Scientist: A tryptophan sits on a strand of our target, a bacterial HicA family toxin from a type II toxin-antitoxin system, and a nanobody is modelled against the surface around it.

The target is: MGRRRIWKPRQVIRALRRLGFTQDRKRGKGDHIWFYKQVICLGSEKHTITTMIDPGVDDIPHSTMGYILDALALDDERFYKAYKGKYTEEMYEEYLLTVPKKRLLPPAMRR

The starting nanobody is: QVQLQESGGGLVQAGGSLRLSCAASGNTSSIIETGWYRQAPGKEREFVAAIFIGGDTYYADSVKGRFTISRDNAKNTVYLQMNSLKPEDTAVYYCASNMGFYWGQGTQVTVSS

In silico complex, binder last:
Amino acid sequence: MGRRRIWKPRQVIRALRRLGFTQDRKRGKGDHIWFYKQVICLGSEKHTITTMIDPGVDDIPHSTMGYILDALALDDERFYKAYKGKYTEEMYEEYLLTVPKKRLLPPAMRR
Amino acid sequence: QVQLQESGGGLVQAGGSLRLSCAASGNTSSIIETGWYRQAPGKEREFVAAIFIGGDTYYADSVKGRFTISRDNAKNTVYLQMNSLKPEDTAVYYCASNMGFYWGQGTQVTVSS
């Protein structure tokens, strides 16, 4: 039994959309769904946050959910509030103004 | 569903320049990021540069100020302008999209002293 909630793909998609992410509308058959958001982060720096999900799984594995949340610089609770409509895109954007761009980069791009 | 084809590699003397191209085909509207990676013999593949759908660009410290990544959306092509080339830039250069979900075959760049 995990100590964290179990996420389904449709819940993650809803949360991402409510946080203002753009979904790739022309994905190929069987492909992962890619999401992106152009944001302003600490120091007024511009960045594109990206993430993806496999819509074909019943439940998103805990480790995968960890990677998604890390890419967004969010915790499970705020992301769930986004899913419920309680944590808004505006709140997320305001929070990101405090987040260093380096924190949002994929690990491969941090050198 | 996305195919990437690199071109523009070759042999160049130190201090010289090359321009690499990465032409994308297939479902190109699904591309949100395109980047360049390189791998020298006996070394791990390393990040070089990336450009995102919003136009923001990122560079490895080793190439900042010498390399410029750019995009021509009409041609579905991403370019890497490599100036002030050094022997340590010698590697196979790979184009990749969506943080390595799609890869090209690579193009050899050799910088002679």
């Amino acid at each position: 039994m995990g100590r964290r909630r179990i996420w389904k793909p449709r819940q993650v998609i809803r949360a991402l959309r409510r946080l203002g992410f753009t979904q790739d509308r022309k994905r190929g058959k069987g492909d992962h769904i890619w999401f992106y958001k152009q944001v302003i982060c600490l120091g007024s720096e511009k960045h594109t946050i990206t993430t993806m999900i496999d819509p074909g799984v019943d439940d998103i594995p805990h480790s995968t959910m960890g990677y998604i949340l890390d890419a967004l610089a969010l915790d499970d609770e705020r992301f769930y509030k986004a899913y419920k409509g309680k944590y808004t895109e505006e709140m997320y954007e305001e929070y990101l103004l405090t987040v260093p761009k380096k924190r949002l980069l994929p690990p491969a791009m941090r050198r | 569903q996305v195919q990437l084809q690199e071109s523009g590699g070759g042999l160049v003397q130190a201090g010289g320049s090359l321009r690499l191209s990465c032409a994308a085909s297939g479902n190109t509207s699904s591309i949100i990021e395109t980047g360049w990676y390189r791998q020298a013999p006996g070394k791990e593949r390393e990040f070089v540069a990336a450009i995102f759908i919003g136009g923001d660009t990122y560079y490895a410290d080793s190439v900042k100020g010498r390399f410029t990544i750019s995009r021509d959306n009409a041609k579905n092509t991403v370019y890497l302008q490599m100036n002030s080339l050094k022997p340590e830039d010698t590697a196979v250069y790979y184009c990749a999209s969506n943080m390595g979900f799609y890869w090209g075959q690579g193009t050899q760049v050799t910088v002679s002293s």

How do they meet?

Colleague: Every structure and binding effect here is a computational prediction, with nothing measured. Numbering runs sequentially along each chain, without an antibody scheme. The binder's CDR3 and Ile32 of CDR1 gather around that tryptophan, target Trp34. CDR2 lies along target strand residues Tyr36, His47, Thr48 and Thr50, while several binder side chains surround Met109 on a target helix.

Scientist: Would the N98H mutant bind more weakly than the starting design, or more strongly?

Colleague: More strongly, the predictions say, so it becomes the working design. In CDR3, histidine rests against target Trp34 as asparagine did, and its ring may suit the broad indole. Elsewhere, binder Ser30 gains a hydrogen bond to target Asp24, while binder Met99 leaves target Thr50.

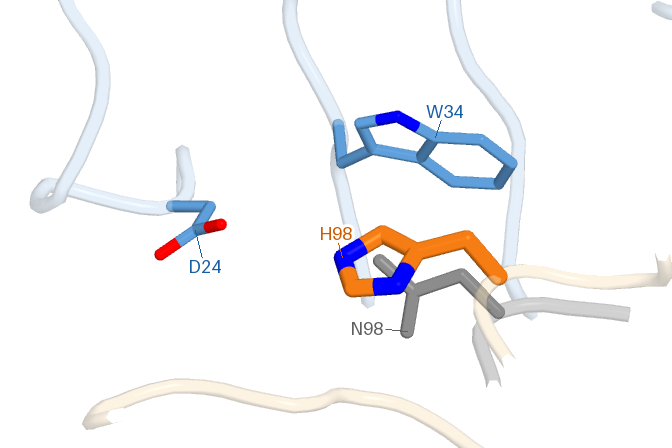
N98H, with the old side chain in gray, the new one in orange and target Asp24 and Trp34 in blue. Only one of the repeated predictions is pictured each time, with dashes for its possible hydrogen bonds; the text follows the consensus of the predictions, so the two can differ.

Scientist: I need a binder at least as good as the working design. Does S29Y+F52V+Y58W clear that bar?

Colleague: No, it is predicted to fall far short, and it cannot be placed reliably. In the working design, CDR1's Ser29 touches target Lys26. In CDR2, Phe52 spans target Thr48, Thr50 and Met109, and Tyr58 hydrogen-bonds to target His47. Valine offers less surface and tryptophan lacks the hydroxyl, but no single mutation can be blamed.

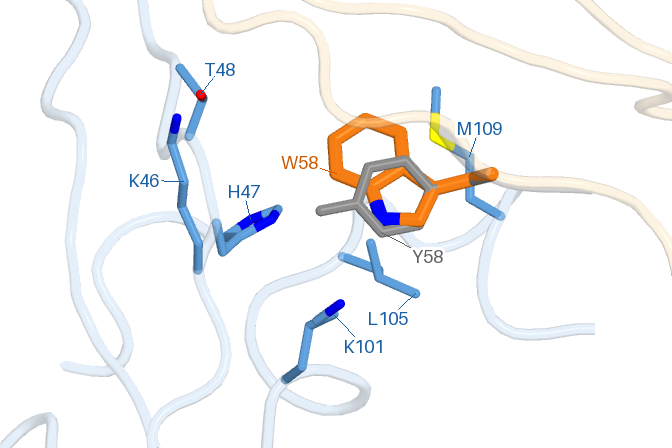
Y58W laid onto the earlier pose, near target His47, Lys101 and Leu105.

Scientist: Does S30I+D56E+M99L undermine what the working design already does well?

Colleague: No, it is predicted to build on it, and all three carry forward. In CDR1, Ile30 still touches target Asp24 and hydrogen-bonds to it through its own backbone. CDR2's Glu56 keeps aspartate's hydrogen bonds to target Thr48. CDR3's Leu99 stays on target Pro106, exchanging Trp34 and Met109 for Thr50. This mutant alone cannot say which change helps.

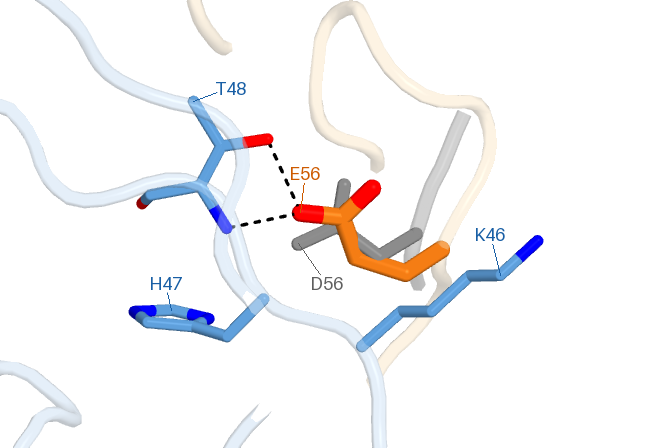
D56E beside target Lys46, His47 and Thr48.

Scientist: Does the F101D mutant bind less well than the working design?

Colleague: No, about as well in the predictions, and it is not adopted. CDR3's Phe101 lies against target His32, Trp34 and Met52. Aspartate gives up the methionine but hydrogen-bonds to both rings, so polar bonds may compensate for lost packing.

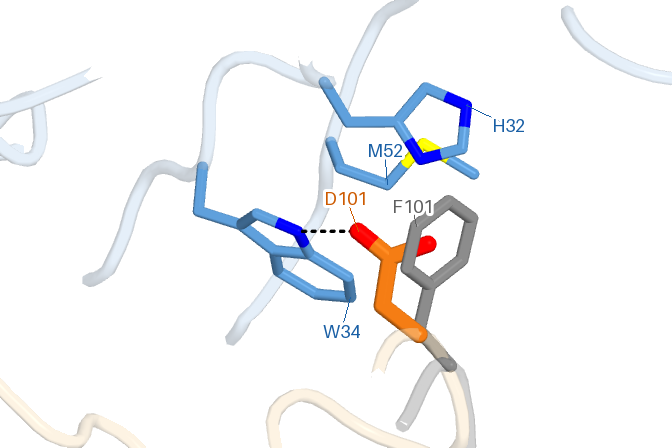
F101D with target His32, Trp34 and Met52.

Scientist: Would I30V+F101L bind more weakly or more strongly?

Colleague: Weaker binding is expected, so the working design stays. Binder Val30 still touches target Asp24 but loses the backbone hydrogen bond. Binder Leu101 reaches target Trp34 but misses His32 and Met52. Both side chains shrink, and either loss could matter.

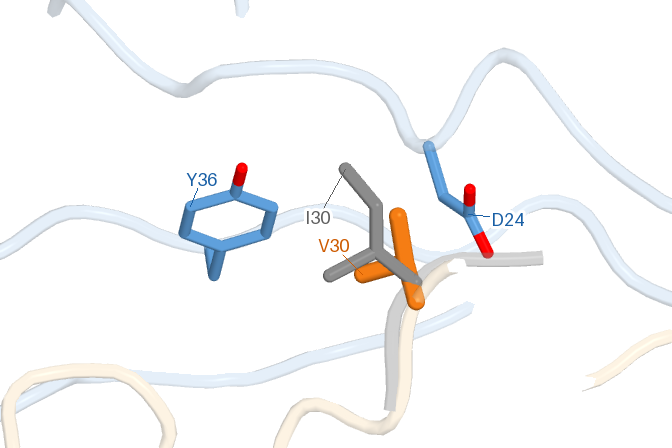
I30V near target Asp24 and Tyr36.

Scientist: Is E33I at least as good as the working design?

Colleague: No, it falls far short in the predictions. CDR1's Glu33 lies against target Met109, whereas isoleucine contacts target Thr50 instead. A branched, nonpolar side chain may lack the reach or the charge this spot suits.

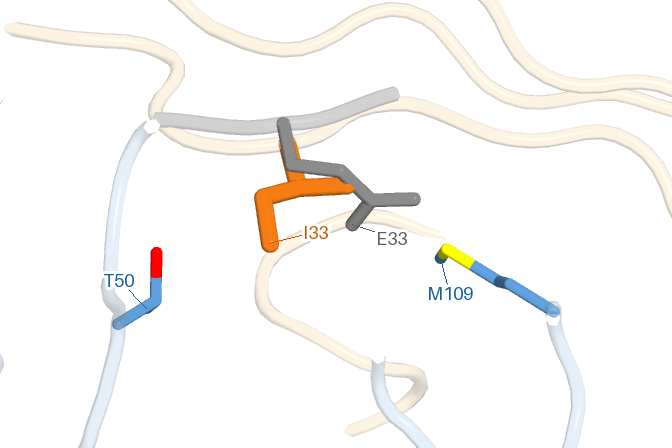
E33I with target Thr50 and Met109.

Scientist: Does L99M undermine the working design?

Colleague: No, it is predicted to keep pace, and Leu99 stays in the binder. Both hydrophobic side chains touch target Thr50 and Pro106. Since this reverses M99L, the earlier triple mutant probably owes its gain to S30I, D56E or both.

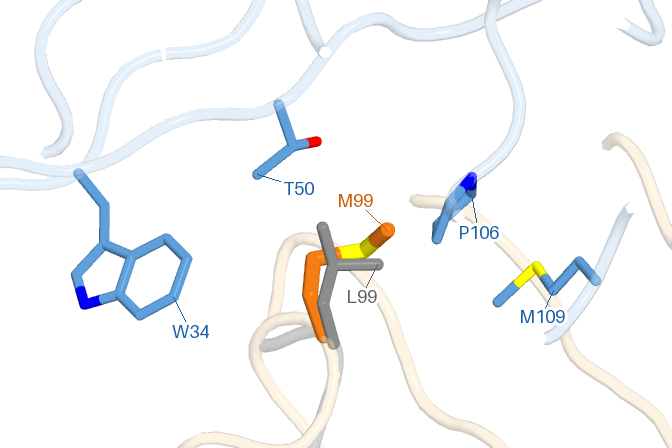
L99M among target Trp34, Thr50, Pro106 and Met109.

Scientist: And does L99N bind less well?

Colleague: No, its computed binding is about equal, and again leucine stays. Asparagine keeps target Pro106 but loses Thr50, which binder Phe52 now touches. This position apparently tolerates a small polar residue too.

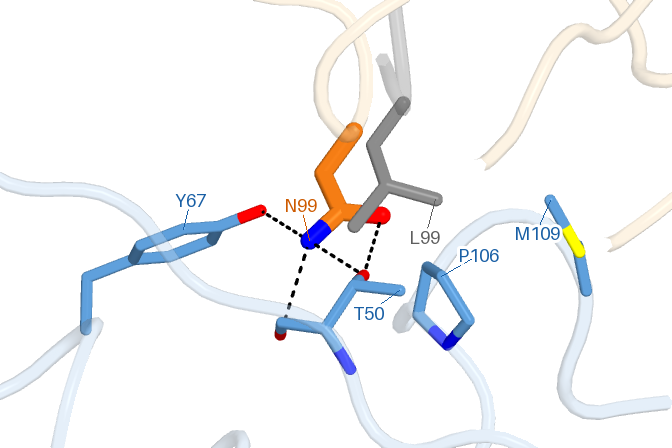
L99N among target Thr50, Tyr67, Pro106 and Met109.

Scientist: Would F52L+G54L+F101H be weaker or stronger?

Colleague: Far weaker, by prediction, with no dependable bound arrangement. It replaces the binder phenyl rings that cover target His47, Thr48 and Met109 on one side and His32, Trp34 and Met52 on the other. It also adds bulk at CDR2's Gly54, which only grazes target Gln38 and Thr48. Lost packing and crowding are both plausible causes.

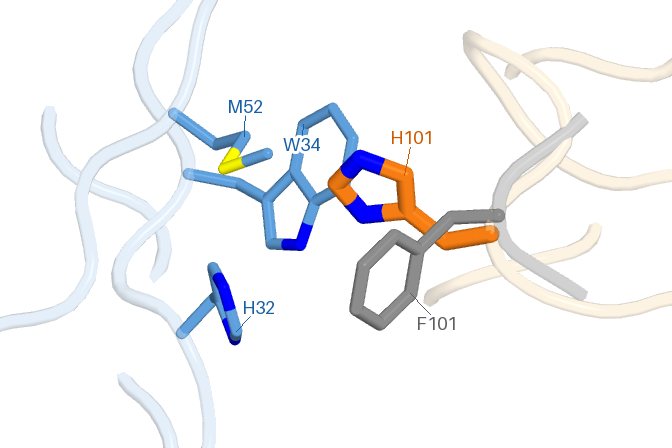
F101H laid onto the earlier pose, with target His32, Trp34 and Met52.

Scientist: Does H98I meet the standard of the working design?

Colleague: No, it is predicted to fall far below it, and its placement is uncertain. Histidine and asparagine both offer target Trp34 a flat, polar group. Isoleucine branches near the backbone and may fit poorly or disturb CDR3.

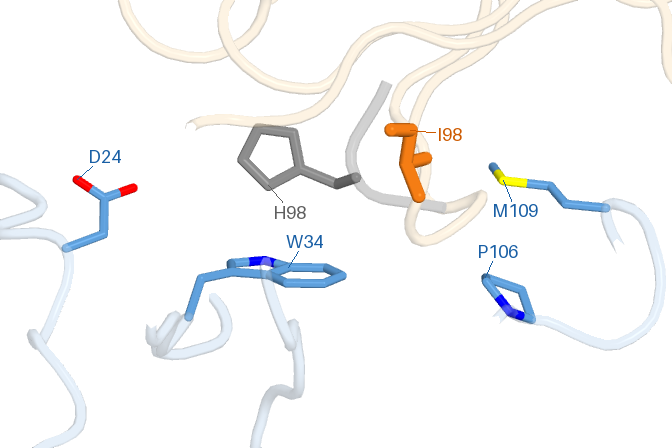
H98I laid onto the earlier pose, with target Asp24, Trp34, Pro106 and Met109.

Scientist: Does G54K undermine what already works?

Colleague: Yes, severely, in the predictions. Lysine reaches target Tyr36 and Thr48, but the binder shifts. Its Ile32 trades target Tyr36 and Thr50 for Arg27 and Trp34, and its Glu33 leaves target Met109. Glycine may allow a close approach or a loop shape that large side chains prevent, which would also fit the mutant containing G54L.

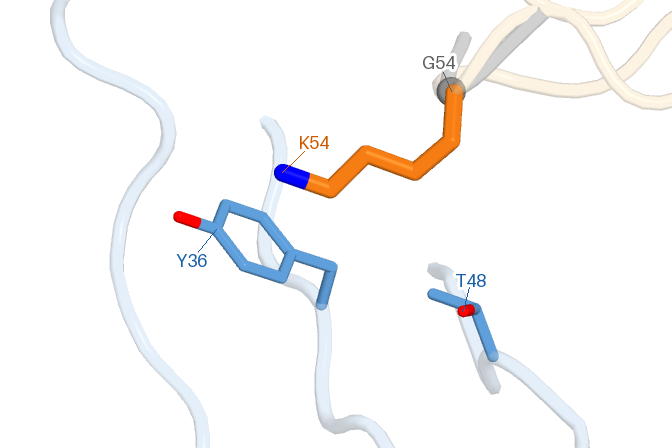
G54K near target Tyr36 and Thr48, with the old binder laid onto the new pose.

Scientist: Does I32R bind less well than the working design?

Colleague: Yes, it is expected to bind far less well, and no trustworthy complex emerges. Binder Ile32 nestles against target Tyr36 and Thr50. A long, charged arginine is probably hard to accommodate where that compact hydrophobic group sits.

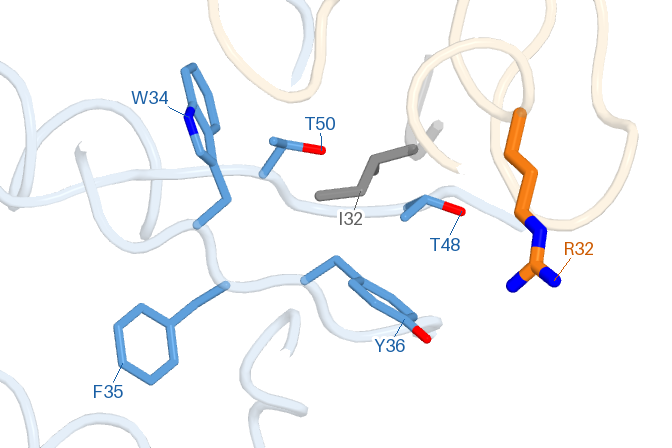
I32R laid onto the earlier pose, near target Trp34, Tyr36 and Thr50.

Scientist: Would I53L weaken binding or strengthen it?

Colleague: The prediction is stronger, and it joins the working design. Both isomers touch target Tyr36 from CDR2, and binder Leu99 gains contact with target Trp34. Leucine's branching may fit the tyrosine ring better, though the contacts do not settle that.

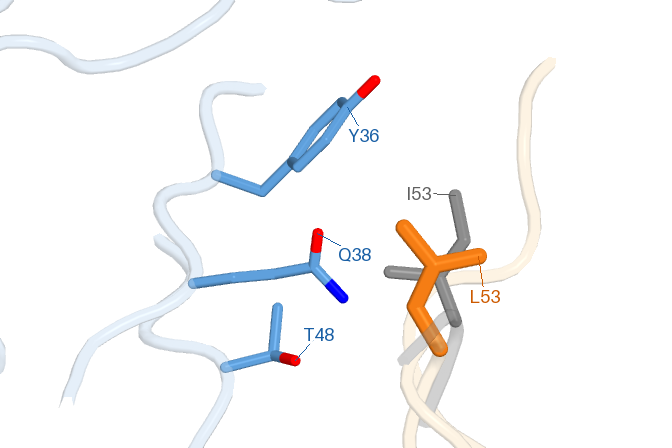
I53L beside target Tyr36, Gln38 and Thr48.

Scientist: Does S29Y+I30L+E33M clear the new bar?

Colleague: No, it is predicted to miss by a wide margin, without a reliable position on the target. Binder Ser29 only brushes target Asp24 and Lys26, and binder Glu33 now only skims target Met109. Binder Ile30 holds target Asp24 and Tyr36. Together the mutations may reshape CDR1, but their effects cannot be separated.

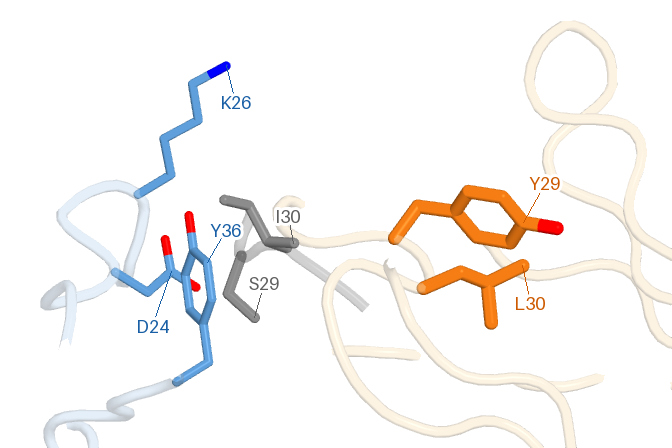
S29Y+I30L laid onto the earlier pose, with target Asp24, Lys26 and Tyr36.

Scientist: Does S29D undermine the working design?

Colleague: Yes, the predicted loss is large. The aspartate hydrogen-bonds to the backbone of target Lys29 and Gly30. Meanwhile binder Ile30 loses its packing against target Asp24, and binder Leu99 leaves target Trp34 and Thr50. The new bonds seem to come at the expense of more useful contacts.

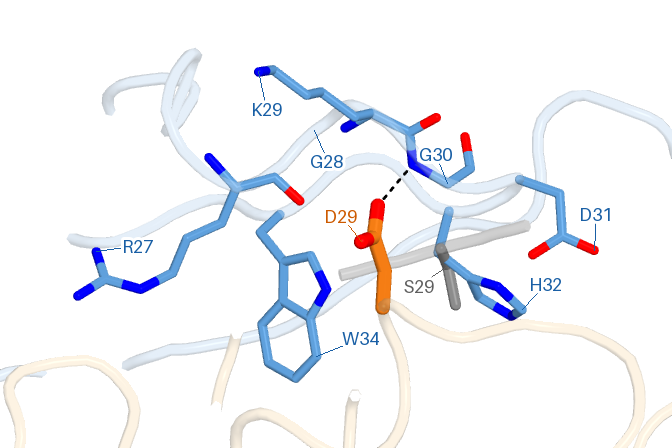
S29D near target Lys29, Gly30 and Trp34, with the old binder laid onto the new pose.

Scientist: Does I30S bind less well?

Colleague: Yes, its modelled binding is weaker, so isoleucine stays. Serine hardly reaches target Asp24, losing both the backbone hydrogen bond and the contact with target Tyr36. This single reversal suggests that S30I contributes to the earlier gain, perhaps by seating CDR1 against the tyrosine.

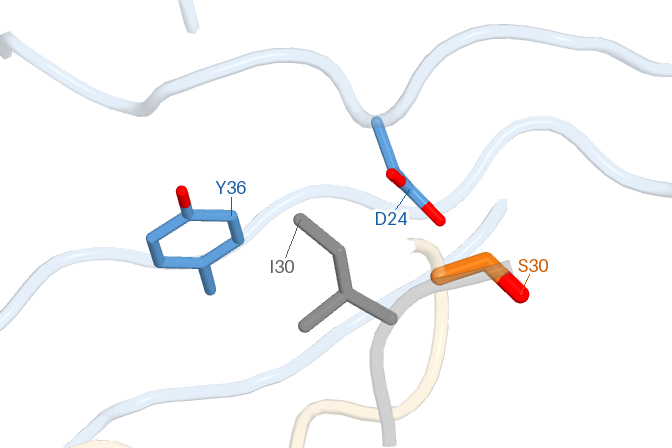
I30S with target Asp24 and Tyr36.

Scientist: Would I32Y+E56N+H98N come out weaker or stronger?

Colleague: Far weaker, as computed, and its contacts are too uncertain to read. Tyrosine may crowd the space by target Tyr36 and Thr50, and binder Asn56 may not reproduce glutamate's hydrogen bonds to target Thr48. H98N restores the original neighbour of target Trp34. Any of them could contribute.

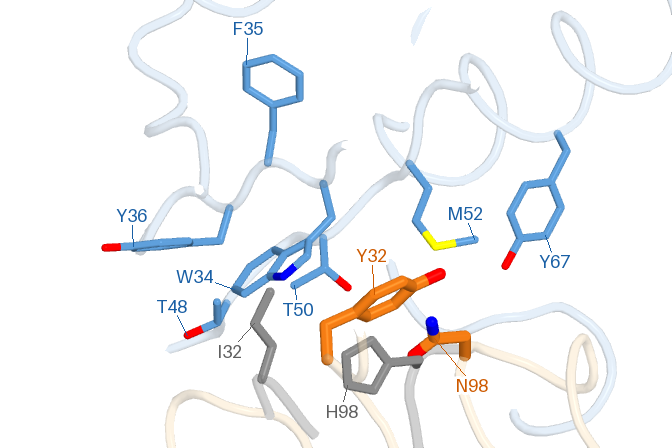
I32Y+H98N near target Trp34, Tyr36, Thr50 and Met52.

Scientist: I still need something at least as good as the working design. Does N27G+H98N qualify?

Colleague: Yes, it is predicted to surpass it, and both mutations are kept. Binder position 27, in CDR1, makes no steady target contact with either residue. Binder Asn98 touches target Trp34 as histidine did, and binder Ile32 regains that ring, while binder Gln1 loses a hydrogen bond to target Asp31. Glycine might let CDR1 settle differently, but N27G is never tried alone. Given the earlier gain from N98H, the preference at 98 may depend on context.

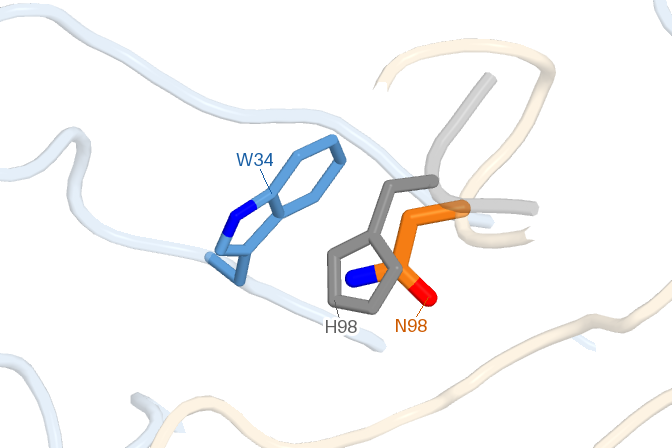
H98N beside target Trp34.

Scientist: Which design is best overall?

Colleague: That one, which differs from the start by N27G+S30I+I53L+D56E+M99L. It is predicted to bind far better than the starting nanobody, and its interface is modelled with confidence.

Its sequence is: QVQLQESGGGLVQAGGSLRLSCAASGGTSIIIETGWYRQAPGKEREFVAAIFLGGETYYADSVKGRFTISRDNAKNTVYLQMNSLKPEDTAVYYCASNLGFYWGQGTQVTVSS

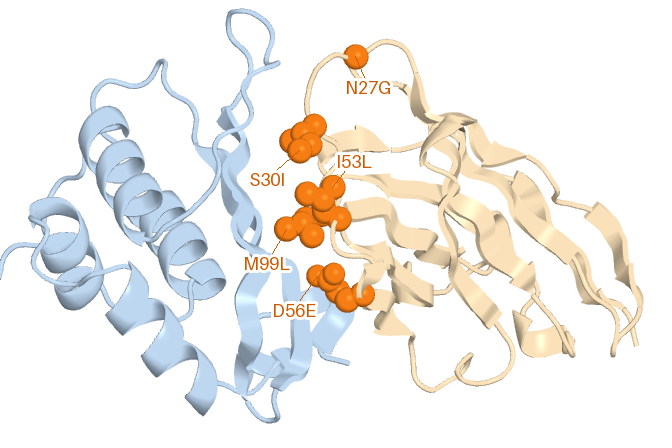
The whole final complex, with the target pale blue, the binder pale orange and the side chains that differ from the start as orange spheres.

Scientist: So what does this target want from a binder?

Colleague: The predictions favor medium-sized hydrophobic side chains around target Tyr36, namely binder Ile30, Ile32 and Leu53, with Ile30 also bonding through its backbone to target Asp24. Along target His47 and Thr48, the favored designs have aromatic Phe52 and Tyr58 and a hydrogen-bonding acid at binder position 56, though none of these is tested alone. Binder Glu33, Phe47, Ala50 and Phe52 enclose target Met109.

Around target Trp34, the predictions allow more choice. Binder position 98 suits flat, polar histidine or asparagine, and 101 takes either phenylalanine for packing or aspartate for hydrogen bonds. Nearby, 99 accepts leucine, methionine or asparagine.

They argue against arginine at binder position 32, isoleucine at 33 or 98, serine at 30, aspartate at 29 and bulk at 54. Binder Ser29 and Gly54 make little contact, yet extending them to reach the target can cost packing elsewhere, so the predictions favor keeping them small.